Q: How does a binder grip a site made mostly of charged and polar side chains, with only a little exposed hydrophobic surface? The target is the ribosome assembly RNA-binding protein YhbY from a Porticoccaceae bacterium, and the binder is a nanobody.

The target sequence is MCTNNISKKYLRSLGHKLKPIVFISKNGLSENIKTEIVDAIERHELIKIKIASNCRVEKSRLSKQICEENNAKLIQEIGSIILIFRSSHNPNPKLSNLLRMRDKT

The starting nanobody is DVQLVESGGGVVQPGGSLRLSCVASGYTVSDGVMGWYRQAPGKEREKVAHIFTSGQTYYADSAKGRFTISRDESKNTVYLQMNSLRPEDTAAYYCRAFVRSNLKAYWGQGTLVTVSS

This is the structural model for those sequences.
Amino acid sequence: MCTNNISKKYLRSLGHKLKPIVFISKNGLSENIKTEIVDAIERHELIKIKIASNCRVEKSRLSKQICEENNAKLIQEIGSIILIFRSSHNPNPKLSNLLRMRDKT
Amino acid sequence: DVQLVESGGGVVQPGGSLRLSCVASGYTVSDGVMGWYRQAPGKEREKVAHIFTSGQTYYADSAKGRFTISRDESKNTVYLQMNSLRPEDTAAYYCRAFVRSNLKAYWGQGTLVTVSS
């Protein structure tokens, strides 16, 4: 079974229903926020992060850093919000946003 | 209950190597996110490396090319192989686990690494 074939289109459709669960202030990525993201993406696989920066260059820089640190794919950017994805080994079906939202349309 | 015990720290000359070990009890190391953090005197604790349940790894820029995180399920242990050590690597090194089954994070008590000539 190959889980790497999950389309960005499908992930965006799931993401539409999600709210941000991590909030990055104008002060950027603290070590605590970095750790929060690691735990969140492992738990949920698909998460939204709000980046409170009015500077497009800074937002792009943070988005790239977050994805690199988590081996995550950037699925979508919506204003100040990014949607990122990384599959977990044997994820919990009650917590994974990929699994718990499957077939709910 | 979940416990993490680090070992392998010590005093080493610049350019030397050390391997840190973090032995876990109360859960299986592949069932959570395992990481190594360090804190130098007067500085904030910073991430060094982590390994996800998938086996994918991340290294901070200060560690890339010199440090390797790995895990061994048969010994329920996570390692940090540290090569080409520099004085700025001097710190207390801590193992951290995020355990998915109970959604809790755990820290070891740390092991001291001193790199000095």

A: It has to make up for the water it strips from polar groups, here on two helices and nearby loops. All the structures and outcomes we discuss are computed predictions, with none measured. Numbering runs sequentially along each chain, without an antibody scheme.

Q: What does Y58G, in the binder's CDR2, do?

A: It ranks better and is carried forward. Tyr58 rests against the target's Glu69, which Gly58 only grazes. Meanwhile the binder's Tyr37 gains packing on target Thr35 and its Glu44 on target Glu31, although its Glu46 also nears that like charge. Removing the ring may let the framework settle closer.

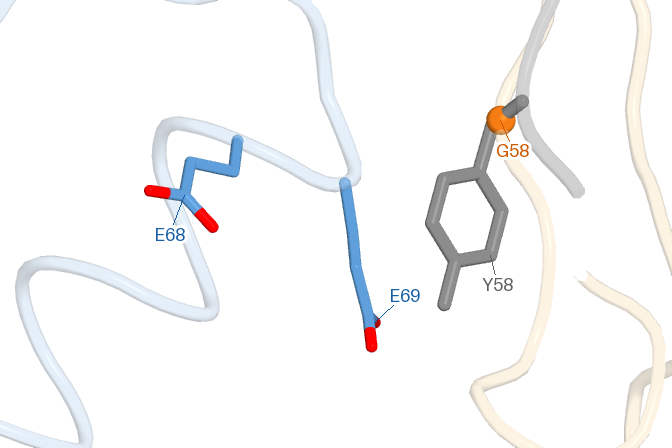
Y58G beside target Glu68 and Glu69, with the old side chain gray, the new residue orange and target residues blue. Here and below, any dashes link polar atoms that lie close in one sampled model; a bond that most other predictions lack is treated as absent in the text.

Q: And F52K, in the same loop?

A: That mutant ranks far worse. Phe52 lies against the target's Val38, Ile41, Glu42, Asn70 and Arg86, and with lysine no reliable binding arrangement emerges. A flexible, charged chain is probably a poor cover for the site's hydrophobic patch.

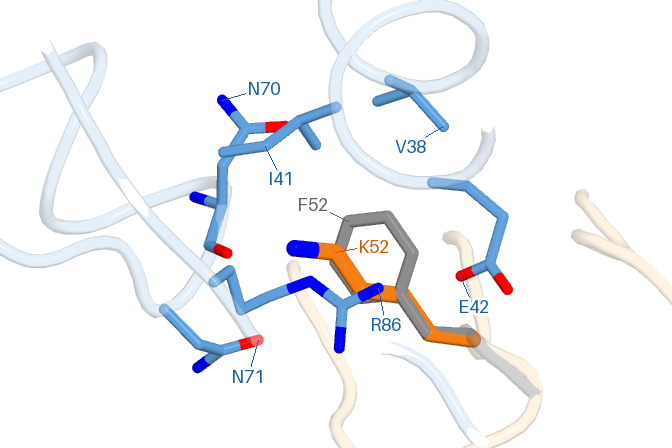
F52K laid onto the earlier design's pose, near target Val38, Ile41, Glu42 and Arg86.

Q: How does R96L in CDR3 fare?

A: It ranks far worse than the best design so far. Arg96 forms a salt bridge with the target's Asp39, whereas leucine only brushes target Thr35. The binder's Phe98 picks up packing on Thr35, but that apparently cannot replace the charge pair.

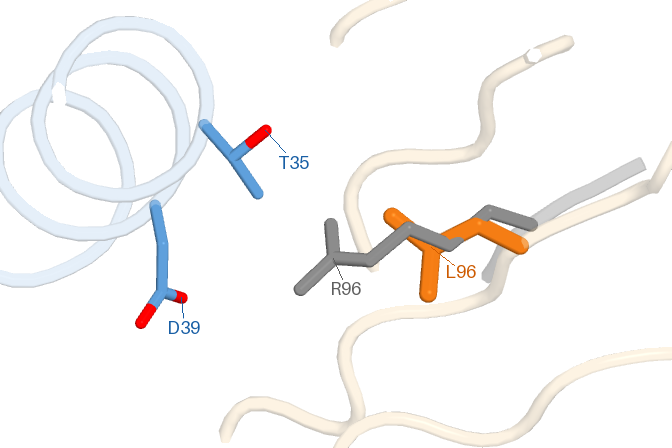
R96L with target Thr35 and Asp39.

Q: What about F52H, S54D and G58N together in CDR2?

A: Together they rank far worse. His52 hydrogen-bonds to target Glu42 but leaves Val38 and Ile41. Asp54 turns a hydrogen bond with target Arg86 into a salt bridge, and Asn58 bonds to the target backbone at Glu68 and Glu69. The new polar links may not repay the lost packing, though no single change can be blamed.

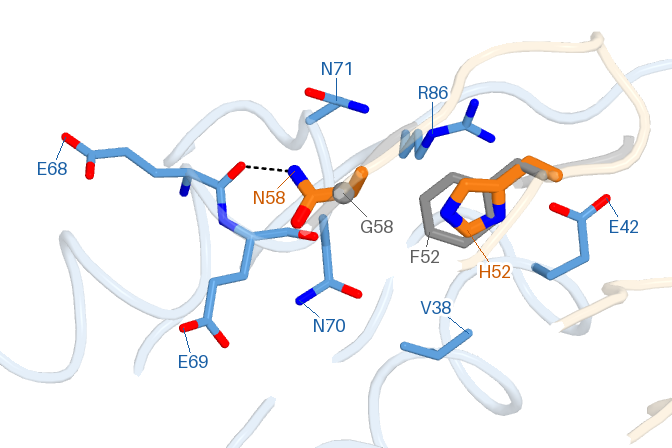
F52H and G58N with target Val38, Glu42, Glu68, Glu69 and Arg86.

Q: Suppose S54T and T57G in CDR2 are joined by L103K in CDR3?

A: This mutant ranks better and becomes the best design so far. Thr54 keeps serine's hydrogen bond to target Arg86 and adds packing on Ser88, while position 57 still hardly meets target Asn71. Lys103 gives up leucine's contact with target Leu95 and stays against Arg43 despite their like charges. The binder's Thr53 also gains packing on target His89, and its Arg100 a backbone hydrogen bond to Arg43. The credit belongs to the set.

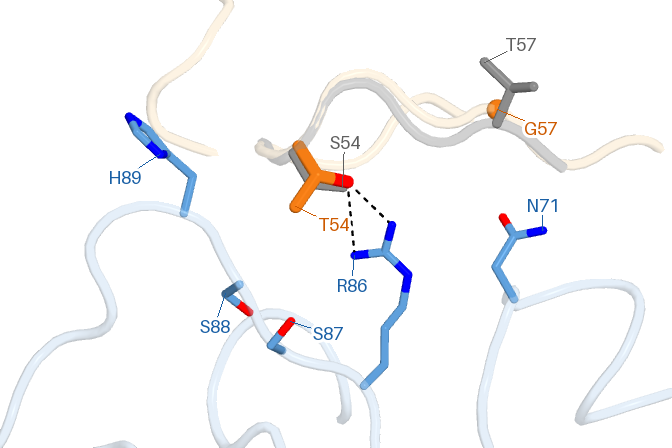
S54T and T57G with target Asn71, Arg86, Ser88 and His89.

Q: On that background, what do Q56S, G57T and the CDR3 change F98L do?

A: They rank far worse. Ser56 preserves glutamine's contacts with target Asn71 and Arg86, and Thr57 remains marginal. Leu98 still meets target Asp39 but loses the ring's contact with Arg43. That loss may matter, but the contacts hardly explain so large a drop.

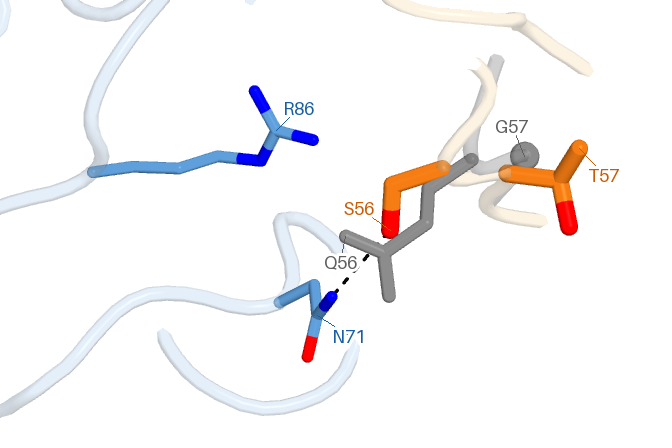
Q56S and G57T with target Asn71 and Arg86.

Q: What happens with G58A?

A: The design ranks far worse. Alanine, like glycine, scarcely reaches target Glu69, yet the binder's His50 loses its bond to that residue's backbone, its Phe52 leaves target Val38, and its Lys47 leaves target Lys34. Even a methyl group may alter how this face sits.

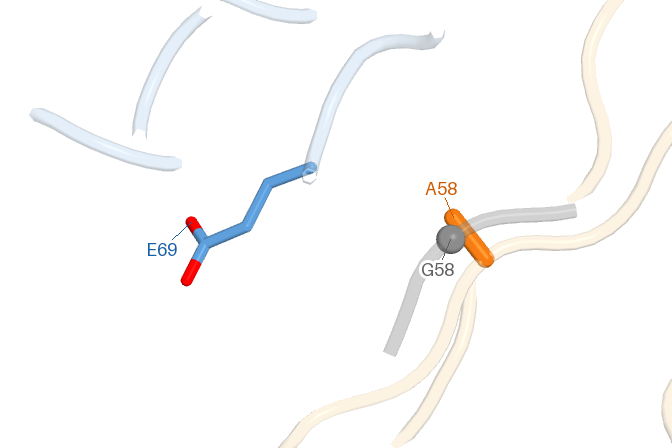
G58A beside target Glu69.

Q: And R100W, in CDR3?

A: It ranks worse. Arg100 makes a salt bridge with target Glu42 and hydrogen bonds involving the backbone with Arg43 and His89. Tryptophan trades these for packing on target Arg43 and Asn92, which suggests that bulk cannot stand in for the polar network.

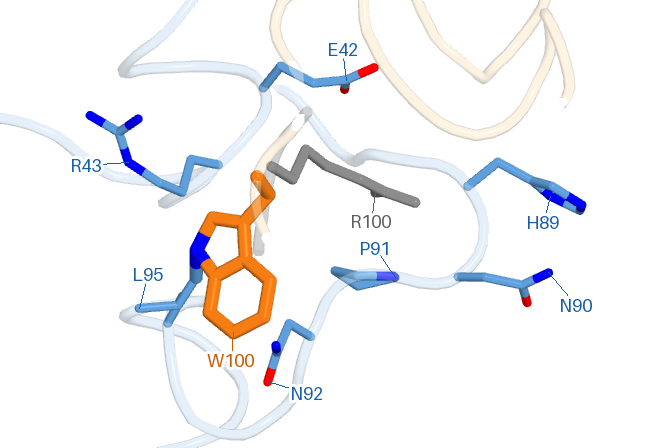
R100W with target Glu42, Arg43, His89 and Asn92.

Q: Where does V33G, in CDR1, land?

A: It ranks worse than the best design so far. Val33 fits against the target's Val38 and Glu42, while glycine only skims Glu42. The binder's Phe52 also loses target Ile41, and its Arg100 loses the salt bridge, so valine may brace its neighbours.

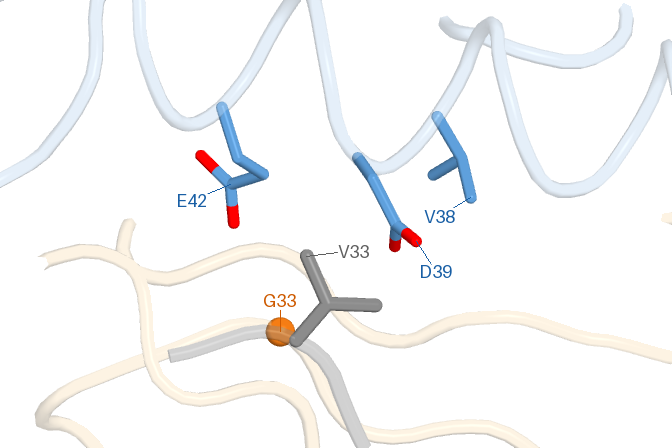
V33G with target Val38, Asp39 and Glu42.

Q: What comes of F52L, Y59D and F98Y?

A: The combination ranks worse, and the nanobody docks differently. Leu52 meets target Val38, Asp39 and Glu42, abandoning Ile41, Asn70 and Arg86. Tyr98 moves from target Asp39 and Arg43 to Asn32, Thr35 and Glu36, and Asp59 in CDR2 loses tyrosine's faint touch on target Glu69. With the whole binder shifted, the effects cannot be separated.

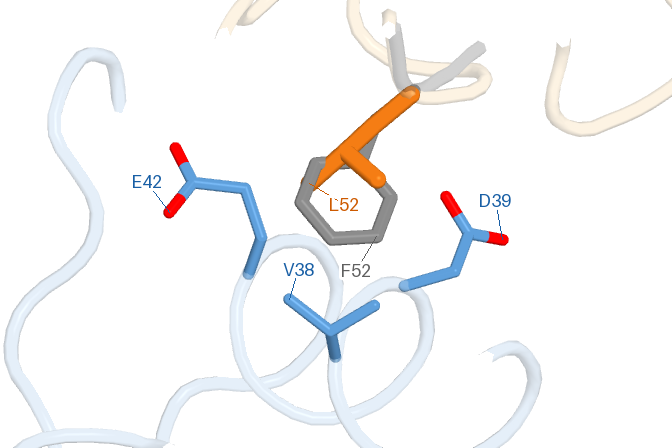
F52L with target Val38, Asp39 and Glu42, the old binder laid onto the new pose.

Q: How about G57S, F98Y and K103R?

A: That mutant ranks far worse, with no dependable model of the complex. Beforehand, the binder's Phe98 and Lys103 both lean on target Arg43. Enlarging both might crowd it, but there are no new contacts to confirm this.

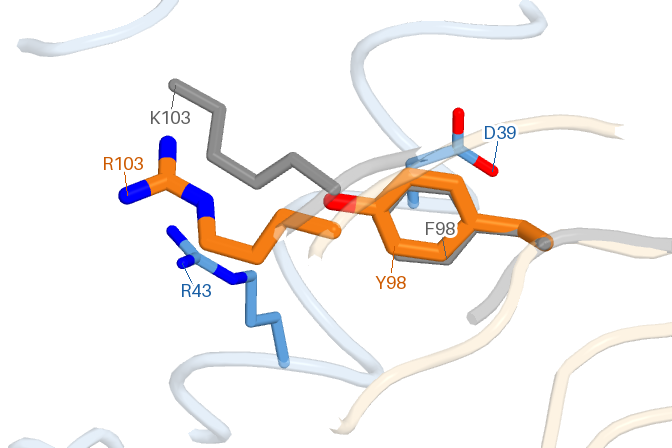
F98Y and K103R laid onto the earlier design's pose, near target Asp39 and Arg43.

Q: What does Q56N do?

A: It ranks far worse. Gln56 lies against target Asn71 and hydrogen-bonds to Arg86. Asparagine has the same amide on a shorter chain and bonds to target Glu42 instead. Length alone is an unlikely explanation, since Ser56 keeps the original contacts, so the placement of the polar group may matter.

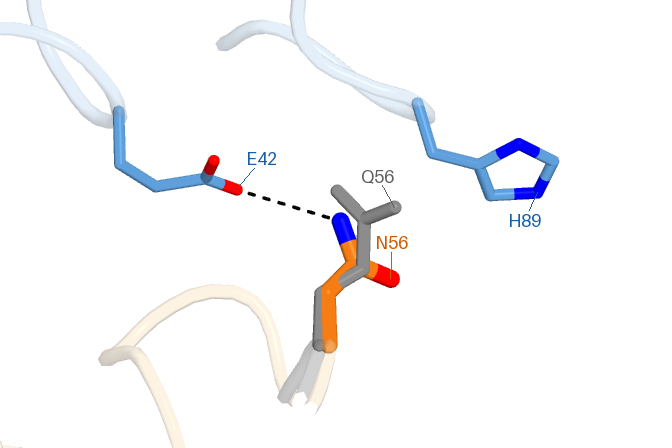
Q56N with target Glu42 and His89, the old binder laid onto the new pose.

Q: And T54Y, R100Y and K103Q together?

A: They rank far worse, and the binder's placement becomes uncertain. The changes remove Thr54, which bonds to target Arg86, and Arg100, which pairs with target Glu42. Tyrosines may fit those polar spots badly, but the cause is unresolved.

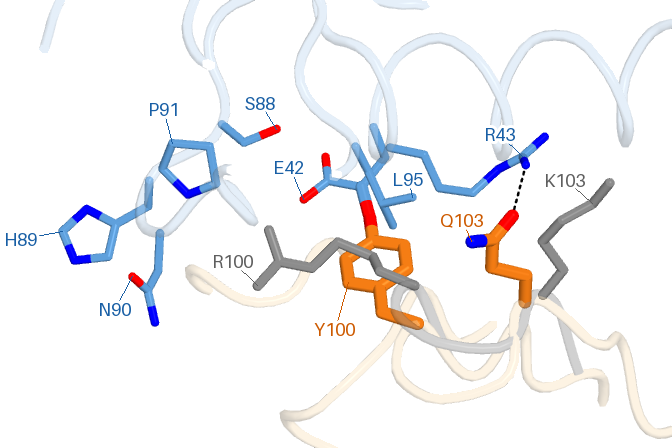
R100Y and K103Q with target Glu42, Arg43, His89 and Leu95.

Q: How does F98W compare?

A: Tryptophan ranks worse. It retains phenylalanine's packing on the target's Asp39 and Arg43 and even adds a hydrogen bond to Asp39. The contacts do not account for the decline.

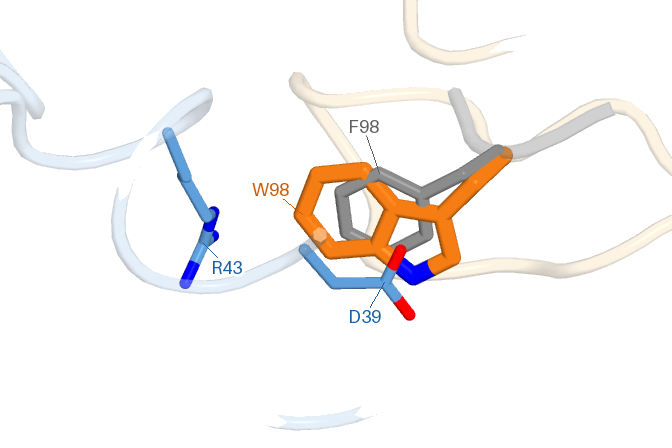
F98W with target Asp39 and Arg43.

Q: What about T54N, G58R and R100S?

A: This set ranks far worse. Asn54 still bonds to target Arg86, and Arg58 gains contacts with target Glu68, Glu69 and Asn71. However, Ser100 lets go of target Glu42 and His89, and the binder's His50 loses its bond to Glu69. Judging by the single changes, both 58 and 100 could contribute.

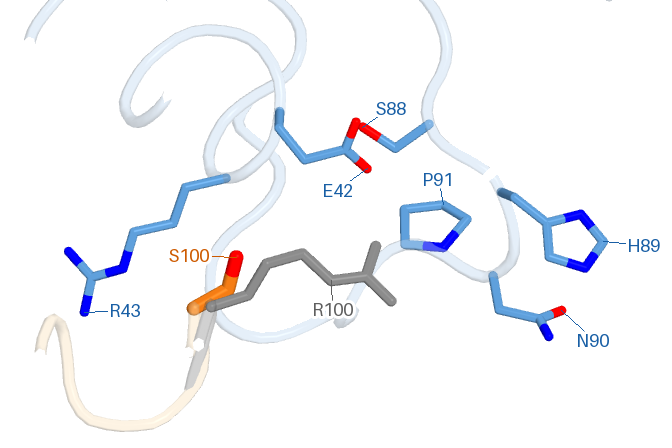
R100S with target Glu42, Arg43 and His89.

Q: What is the result of F52Y, Q56Y and K103D?

A: The mutant ranks worse. Tyr52 preserves the ring's packing and adds a hydrogen bond to target Asn70, and Asp103 turns the like-charge encounter with target Arg43 into a salt bridge. But Tyr56 drops the bond to target Arg86, and the binder's His50 drops its bond to target Glu69. Those losses may outweigh the gains.

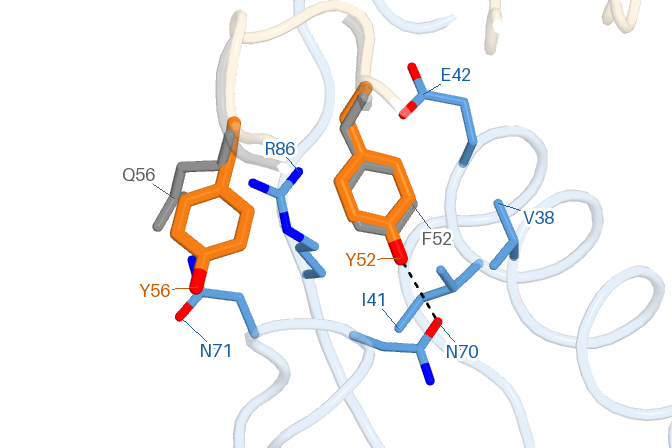
F52Y and Q56Y with target Val38, Asn70, Asn71 and Arg86.

Q: And G58N by itself?

A: Alone, it ranks far worse. Asparagine bonds to the target backbone at Glu68 and Glu69, where glycine has almost no contact. As with alanine, though, the binder's His50 loses its bond to Glu69 and its Lys47 comes off target Lys34. A side chain here seems to cost more in overall fit than it earns locally.

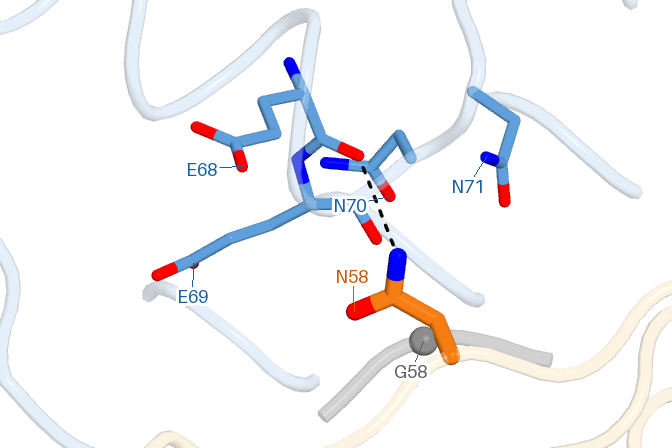
G58N with target Glu68, Glu69, Asn70 and Asn71.

Q: What do G57T, F98L and S101R give?

A: They rank worse. Thr57 stays at the fringe by target Asn71, and here Leu98 keeps both target Asp39 and Arg43. In CDR3, Arg101 swaps serine's glancing contacts with target Arg43 and Leu95 for one with Asn92. Such small differences offer no clear cause.

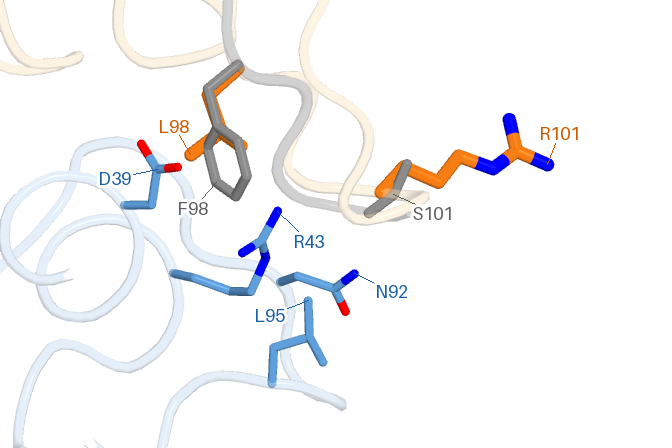
F98L and S101R with target Asp39, Arg43, Asn92 and Leu95.

Q: Which design is best overall?

A: The one carrying Y58G, S54T, T57G and L103K. It ranks far better than the start, and its interface is predicted with confidence.

Its sequence is DVQLVESGGGVVQPGGSLRLSCVASGYTVSDGVMGWYRQAPGKEREKVAHIFTTGQGGYADSAKGRFTISRDESKNTVYLQMNSLRPEDTAAYYCRAFVRSNKKAYWGQGTLVTVSS

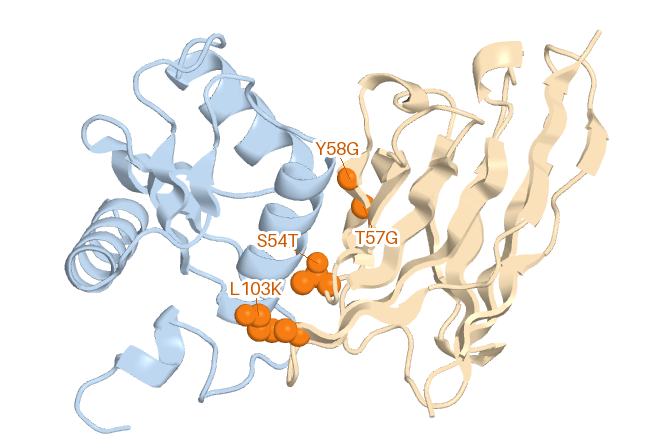
The whole final complex, with the target pale blue, the binder pale orange and the side chains that differ from the start as orange spheres.

Q: So what does this target want from a binder?

A: The predictions favor a small hydrophobic centre surrounded by well-placed polar partners. The binder's Phe52 covers target Val38 and Ile41, with its Val33 alongside. Arginines at binder positions 96 and 100 pair with target Asp39 and Glu42, and phenylalanine at 98 spans target Asp39 and Arg43. The binder's Thr54 and Gln56 offer neutral hydrogen-bonding groups to target Arg86. Binder position 58 does best as glycine, while Thr54, Gly57 and Lys103 are supported only as a group.

The predictions argue against a side chain at 58, lysine at 52, asparagine at 56, tryptophan at 98, and giving up Val33 or either arginine. They also discourage adding a hydrogen bond or salt bridge at the expense of the fit around it.